The target is a 158-residue portion of β-L-arabinobiosidase (HypBA2) from Bifidobacterium longum subsp. longum. Its site is a patch of β-strands and adjoining loops, met by the heavy chain (HC) and light chain (LC) of an antibody Fv. Nothing here is measured; every structure and outcome is computed.

Target sequence: TNVDSASKSTTNVAKDADVTGTTYAEKDTNYPAKNAVDGKTVMESFWGTKGSENKTDTLNIKFKDGKQKIDDIRLYFYQSSSSQTISGYAEPANYKLEYQKDDGTWAPIADQVRTPNYAGANYNRIQFTPVETTTIRVTFTPQAGMAVGVKEIEAYNT

Starting Fv: VH: QVQLVQSGAEVKKPGASVKVSCKAFGYTFTGHYLHWVRQAPGQGLEWVGWINPNSGDTNYAQKFQGRVTMTRDTSISTAYMELSRLRSDDTAVYYCARVRWGYDAFDIWGQGTMVTVSS VL: DIQMTQSPSSVSASVGDRVTIACRASESISSYLNWYQQRPGKAPQLLIYAASRLQSGVPSRFSGSGSGTDFTLTINSLQPEDFATYYCQQSWYYPWTFGGGTKLEIK

Structure prediction before any mutation:
């Protein structure tokens, strides 16, 4: 059965994805992983890692429609400000993007173009040589003393 | 051509400081993180830290925290690493290295700067 | 810190031989493993990134494999210019760390 991997679209295939496998998900946070895939990029709807004792935390995104061809990921971070009641969040010091191969193992999404090429405080666009996969994951290293908040992750075939 | 060109060899006494420069050519200086890696004579490679040339943010290996300062001057596409309170075991070749576009690996290295610390 | 252990520390081989160098990480680094070649008196040069991807301009006789904790660099049909020291390096978590190196000597 052919995967519809050649389709170009403006559809965010990560919306409403299965986030099972995300570290520090719902039971240990007030800001559960499903908030990163609910389609809201401008609200306090985010997956938050405040309170995590993990050195890194991983957001796992299994596409609800199965295998997709993607070449464009967008990450939106929550950053606390002095005017906000939700504190202790800043963009990560580093983030790693991986896709799941057909054999179930993980590979880096290599040859990325990141805009910006560091972790931007809010919006980050990551473009890459297309991959066909059912699942992506992103592993975040927080800045010292801070937590990571992901407002949304989107995935496109552009 | 993309390259990183470093300042020349330095000879220092224990307790002094050294500042090594790394000038970028052929690419957008602020578009890549720049790391410093050292190699003692006959030894392997040791990561010192990085600077984001756009923001000036730095991250240092704990071993060097408090003794190293990384800075940059974006107007001349040049990064600097200053190491203070030198001791004999700081004798090494110091490299700057650019992080590869799209993946965390060092795709362009400077030629290295030998720093010799001797009494 | 993630410790990187290379083996062997040195190997002597003839032109045309196949050489395999192992690198082990003290904890999983996924596939964030890079290989560098350093010729005497020169800066290191990137050979392999992301465990198995060949850097542009690197001859196809070099290949990498592995994931998790165990990784291998293979040089098929060894050439005289391959006389060098080879280092693995993890870029998964700071501080980024290198293996101790493998010196390849031509018999």
């Amino acid at each position: 059965t052919n995967v519809d991997s050649a389709s170009k679209s403006t559809t965010n295939v990560a919306k409403d994805a299965d986030v099972t496998g995300t570290t520090y998900a719902e039971k240990d946070t007030n800001y559960p992983a499903k908030n990163a895939v609910d389609g809201k990029t401008v609200m306090e709807s985010f997956w938050g890692t405040k309170g995590s004792e993990n050195k890194t935390d991983t957001l796992n995104i299994k596409f609800k429609d199965g295998k997709q061809k993607i070449d464009d990921i967008r990450l939106y971070f929550y950053q606390s400000s002095s005017s906000q009641t939700i504190s202790g969040y800043a963009e990560p010091a580093n983030y790693k993007l991986e896709y799941q191969k057909d054999d179930g193992t993980w590979a880096p999404i290599a040859d990325q173009v990141r805009t910006p090429n560091y972790a931007g405080a809010n919006y980050n666009r990551i473009q890459f040589t297309p991959v066909e996969t059912t699942t992506i994951r992103v592993t975040f290293t927080p800045q010292a003393g801070m937590a990571v908040g992901v407002k949304e992750i989107e995935a496109y075939n552009t | 051509q993309v390259q990183l060109v470093q300042s020349g060899a330095e000879v220092k006494k224990p307790g002094a400081s050294v500042k090594v420069s790394c000038k970028a050519f052929g690419y957008t200086f602020t578009g890549h993180y720049l790391h410093w890696v050292r190699q003692a004579p006959g030894q392997g490679l040791e990561w010192v830290g990085w600077i984001n040339p756009n923001s000036g943010d730095t991250n240092y290996a704990q071993k060097f925290q408090g003794r190293v300062t990384m800075t940059r001057d974006t107007s001349i596409s040049t990064a600097y690493m200053e190491l203070s309170r030198l001791r004999s075991d700081d004798t090494a070749v110091y490299y700057c290295a650019r992080v590869r576009w799209g993946y965390d690996a060092f795709d362009i290295w400077g030629q290295g700067t030998m720093v010799t610390v001797s009494s | 810190d993630i410790q990187m252990t290379q083996s062997p520390s040195s190997v002597s081989a003839s032109v045309g031989d196949r050489v395999t160098i192992a690198c082990r990480a003290s904890e999983s680094i996924s596939s964030y493993l890079n290989w560098y070649q350093q010729r005497p008196g020169k800066a290191p040069q990137l050979l392999i990134y992301a465990a198995s991807r060949l850097q542009s301009g690197v001859p196809s006789r070099f290949s990498g494999s592995g994931s998790g904790t165990d990784f291998t660099l293979t040089i098929n049909s060894l050439q005289p210019e391959d006389f060098a020291t080879y280092y693995c390096q993890q870029s998964w978590y700071y501080p980024w760390t290198f293996g101790g190196g493998t010196k390849l000597e031509i018999k």

Numbering is sequential along each chain, and residues without an HC or LC label belong to the target. Initially, the LC lies over Lys96, Glu98 and Pro108 and reaches Lys55, while the HC follows the stretch from Pro108 to Tyr118.

## HC D57N

When HC D57N is introduced, the predicted complex is tighter, and this mutant becomes the parent sequence. Neither side chain at this CDR-H2 position holds a steady contact, and backbone hydrogen bonds from HC Gly31 and HC Gly102 are lost. The substitution removes a negative charge, but the contacts do not explain the gain.

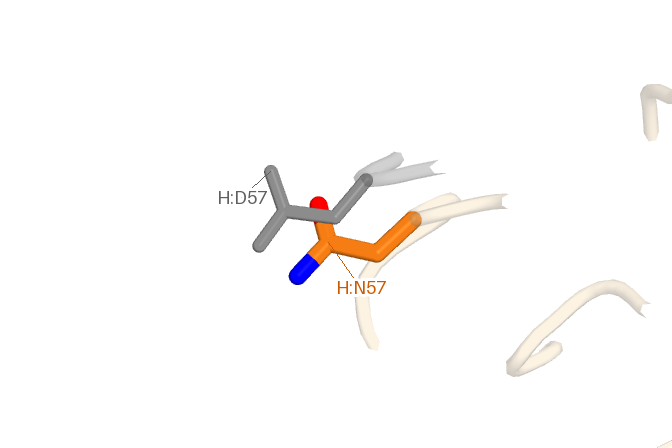
HC D57N, with the old side chain gray and the new one orange; target residues, blue in other close-ups, are too distant to appear. Each close-up shows one of several predicted models, with close polar atoms joined by dashes; the text follows the consensus of the predictions, so the two can differ.

## HC W101Y

The HC W101Y mutant is predicted to bind about as well as the parent sequence and is not kept. In CDR-H3, tryptophan rests against Arg114 and Asn117; tyrosine keeps only Asn117 but adds a hydrogen bond to its backbone, while HC Tyr33 settles against Tyr118. It looks like an even trade.

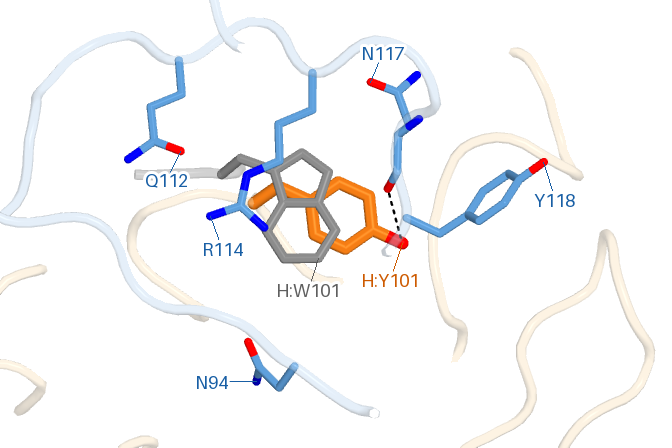
HC W101Y beside target Arg114, Asn117 and Tyr118.

## HC N52H with LC Y93T

Introducing HC N52H and LC Y93T leaves predicted binding about the same, so the parent sequence stands. In CDR-H2, histidine replaces a glancing contact with packing against Tyr118 and a hydrogen bond to the Asn117 backbone. In CDR-L3, the small threonine largely gives up tyrosine's hold on Lys55 and Thr56, although LC Asp1 and LC Tyr94 pick up Lys55. Gains and losses may cancel.

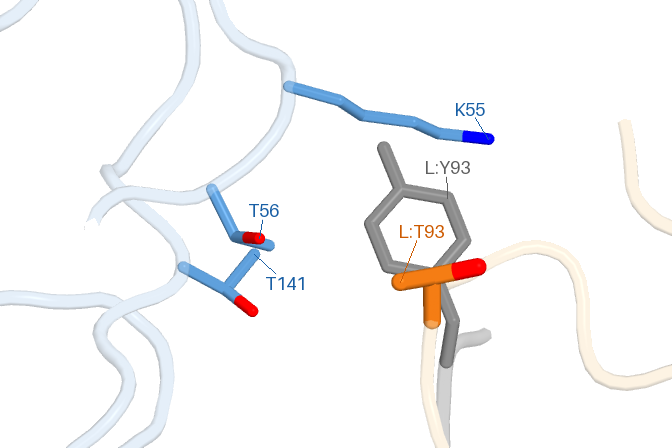
LC Y93T near target Lys55, Thr56 and Thr141.

## LC W92P

The LC W92P mutant's predicted grip is far looser, and it is discarded. The CDR-L3 tryptophan lies against Lys96 and Thr139. Proline removes that broad surface and constrains the backbone, either of which could matter, but the mutant cannot be placed reliably enough to read its contacts.

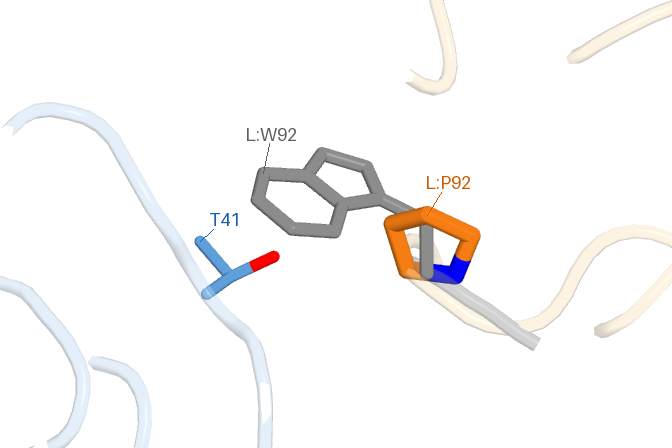
LC W92P, with the previous binder overlaid on the new pose and target Thr41 drawn.

## HC N57D with LC W96Y

With HC N57D and LC W96Y, the modelled complex is about as tight as before, and neither is retained. HC position 57 remains without a steady partner. In CDR-L3, tyrosine hydrogen-bonds to Asn94 where tryptophan made no lasting contact, and the HC gains bonds to Ile109, Asn117 and Tyr118. These may offset the return of the aspartate.

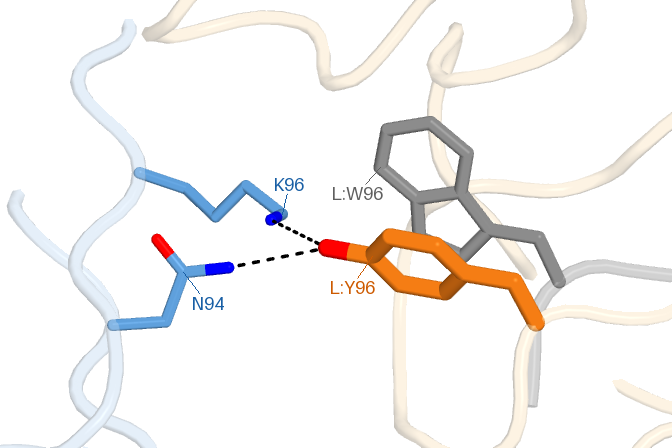
LC W96Y beside target Asn94 and Lys96.

## HC Y33A and R100W with LC Y93T

The mutant combining HC Y33A, HC R100W and LC Y93T is a better predicted binder and becomes the parent sequence. HC Ala33 drops a marginal CDR-H1 contact, and LC Thr93 again only grazes Lys55 and Thr56. HC Arg100 has already lost its initial salt bridge to Asp111, and tryptophan finds no stable partner there.

The gains appear elsewhere: HC Gly31 bonds to Asn117, while HC Asn54 and HC Trp101 engage Tyr118. The heavy loops may seat better, but no single substitution can be credited.

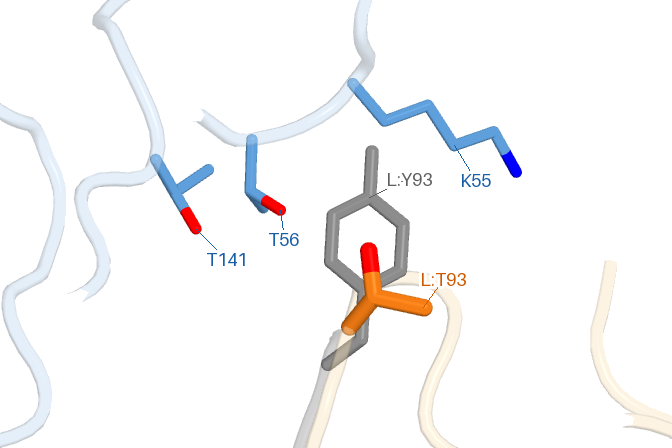
LC Y93T with target Lys55, Thr56 and Thr141.

## HC W101Y and G102S with LC W96Y

Introducing HC W101Y, HC G102S and LC W96Y raises predicted binding slightly, and all three carry forward. HC Tyr101 keeps Asn117 and Tyr118 but releases Asn94 and Arg114. HC Ser102 packs against Gln112, which glycine only brushed, and LC Tyr96 edges toward Asn94 and Lys96. HC Tyr103 and LC Tyr32 gain hydrogen bonds to the target backbone. Serine may fill a small gap, though its effect is not isolated.

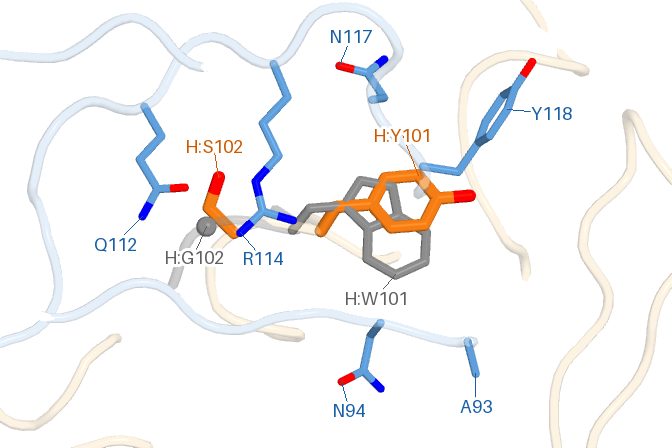
HC W101Y and G102S among target Asn94, Gln112, Arg114, Asn117 and Tyr118.

## HC Y103V

The HC Y103V mutant's computed grip is essentially unchanged, and the parent sequence stays. Tyrosine's hydrogen bonds to the Ile109 and Asp111 backbone give way to valine packing on Pro108. Nearby, HC Trp100 reaches Asp111 and HC Tyr101 engages Arg114, so CDR-H3 seems able to compensate.

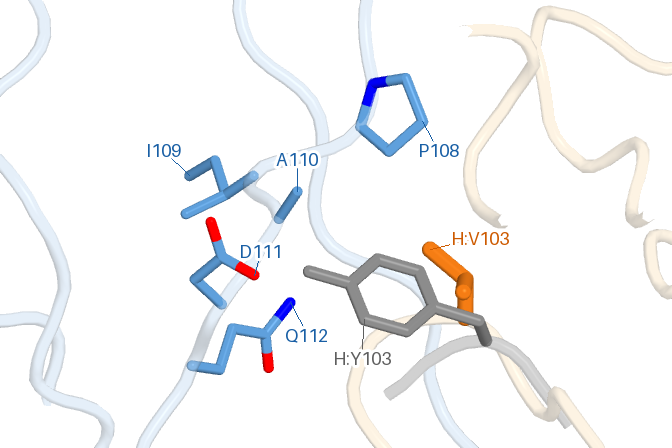
HC Y103V along target Pro108 to Gln112.

## HC H32Y and A33Y

When HC H32Y and A33Y are introduced, the predicted complex is about as tight, and the pair is set aside. HC Tyr32 skims Asn117 as histidine did, while HC Tyr33, much longer than alanine, hydrogen-bonds to the Ala93 backbone. HC Tyr101 shifts its contacts from Tyr118 to Gln112 and Arg114, suggesting redistribution without net gain.

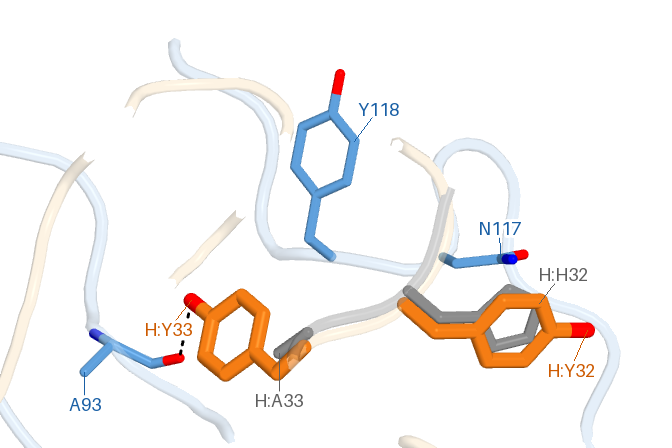
HC H32Y and A33Y near target Ala93, Asn117 and Tyr118.

## HC A33Y and S102A

The mutant with HC A33Y and S102A is expected to bind about as well as the parent sequence, which is retained. The new ring covers Ala93 and Tyr118, where alanine had no steady contact, yet brings no evident benefit in this pairing. HC Ala102 meets Gln112 as serine did, so that contact apparently needs no hydroxyl.

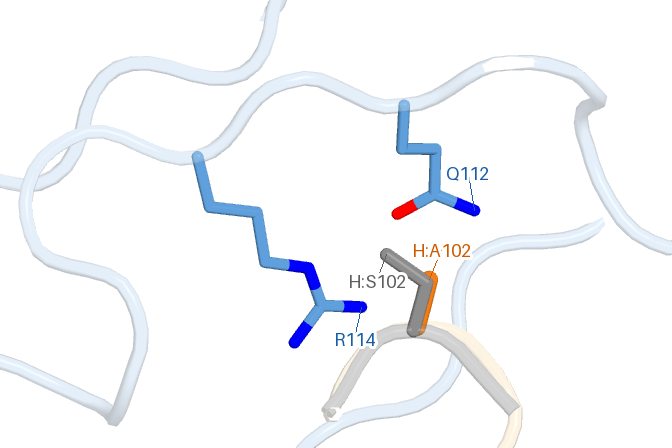
HC S102A beside target Gln112 and Arg114.

## HC H32Y, A33Y and S102A

Introducing HC H32Y, A33Y and S102A together leaves predicted binding about level, and none is adopted. HC Tyr33 now both bonds to the Ala93 backbone and leans on Tyr118; HC Tyr32 stays peripheral and HC Ala102 keeps Gln112. HC Tyr101 loses Tyr118, so one ring may simply be taking over from another.

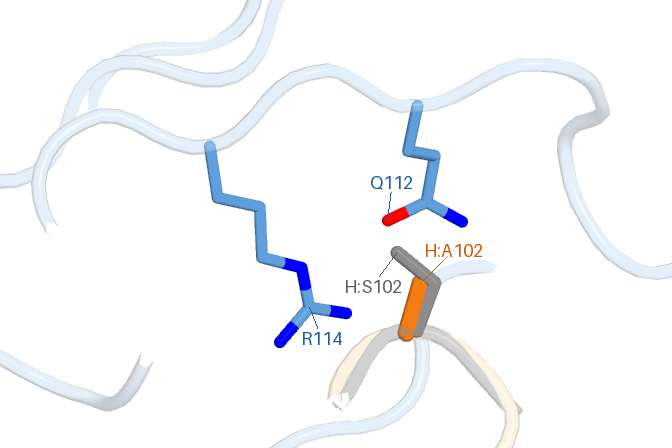
HC S102A with target Gln112 and Arg114.

## HC H32Y, A33F and Y101H

With HC H32Y, A33F and Y101H, the predicted grip is tighter, giving a new parent sequence. HC Tyr32 packs against Asn117, which histidine only grazed, and HC Phe33 reaches Tyr118. HC His101 holds both of those residues and adds a backbone hydrogen bond to Arg114. Its smaller ring may let CDR-H1 and CDR-H3 share this target loop, but the gain belongs to the three substitutions together.

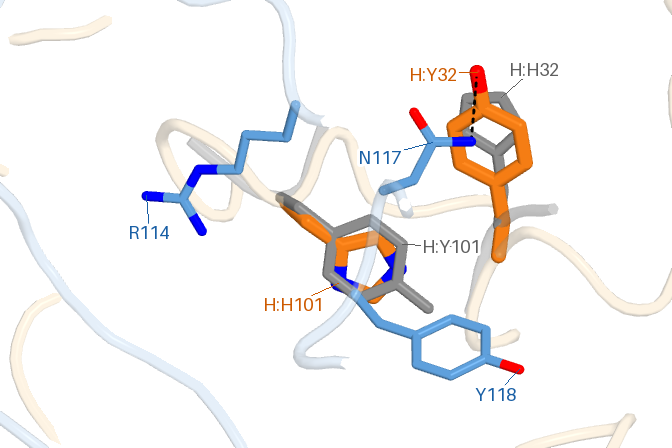
HC Y101H and H32Y around target Arg114, Asn117 and Tyr118.

## LC W92H

When LC W92H is introduced, the modelled complex is weaker, so tryptophan stays. Histidine only brushes Lys96, losing the backbone hydrogen bond to it and the packing on Thr139. LC Tyr32 also loses its bond to the Leu97 backbone. Taken with the proline result, this suggests that the large indole is needed to span the lysine's aliphatic stem and the threonine.

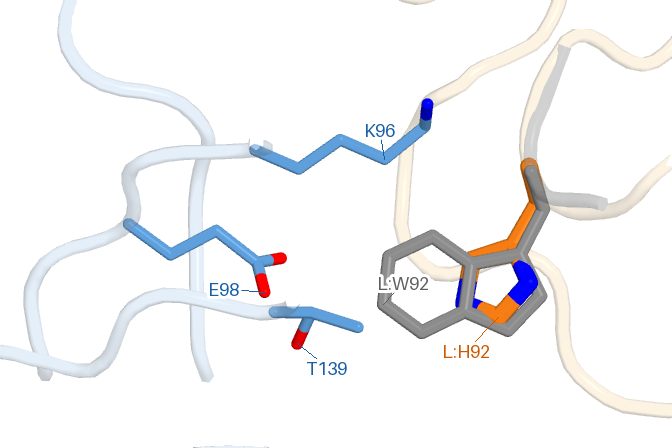
LC W92H beside target Lys96, Glu98 and Thr139.

## HC F33Y, V99I and S102A

The mutant with HC F33Y, V99I and S102A is about as good a predicted binder as the parent sequence and is not kept. Either ring rests on Tyr118, either small side chain meets Gln112, and neither residue at HC position 99 has a steady contact. These conservative changes preserve the packing, although HC Asn54 loses its hydrogen bond to Tyr118.

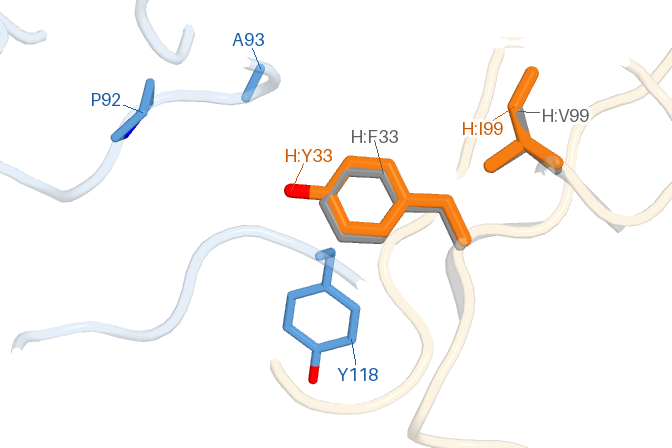
HC F33Y and V99I with target Pro92, Ala93 and Tyr118.

## The resulting Fv and what the target wants

The best design carries HC H32Y, Y33F, D57N, R100W, W101H and G102S, with LC Y93T and W96Y. It is predicted to bind far better than the starting Fv, and its interface is modelled with confidence.

Final Fv: VH: QVQLVQSGAEVKKPGASVKVSCKAFGYTFTGYFLHWVRQAPGQGLEWVGWINPNSGNTNYAQKFQGRVTMTRDTSISTAYMELSRLRSDDTAVYYCARVWHSYDAFDIWGQGTMVTVSS VL: DIQMTQSPSSVSASVGDRVTIACRASESISSYLNWYQQRPGKAPQLLIYAASRLQSGVPSRFSGSGSGTDFTLTINSLQPEDFATYYCQQSWTYPYTFGGGTKLEIK

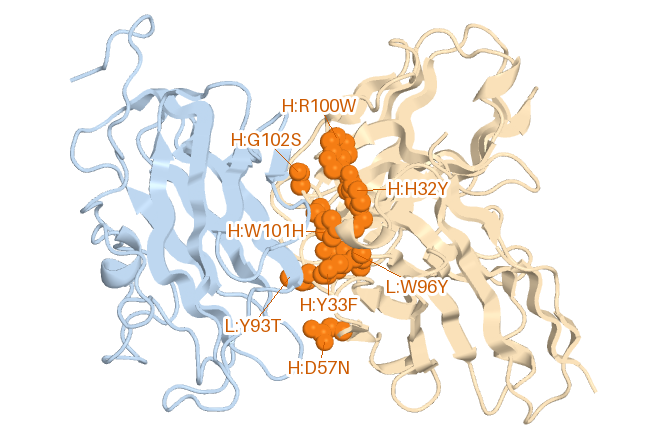
The final complex, with the target pale blue, the binder pale orange and side chains changed from the start as orange spheres.

The predictions favor aromatic cover over two patches. On the strands, LC Trp92 spans Lys96 and Thr139, while LC Tyr32, never varied, lies across Lys96, Glu98 and Pro108. On the Asn117–Tyr118 loop, the favored combination is HC Tyr32 and HC Phe33 with a compact HC His101.

Hydrogen bonds surround these patches. LC Tyr94 and LC Tyr96 reach Asn94, and the neutral HC Asn57, preferred to aspartate when changed alone, bonds to Gln143 in the final model. There is latitude at HC position 102, where serine or alanine can meet Gln112, and at HC position 103, which accepts tyrosine or valine.

The predictions argue against proline or histidine in place of LC Trp92. They also caution against adding contacts for their own sake, since the mutants restoring HC Tyr33 gain or keep contacts there without improving predicted binding.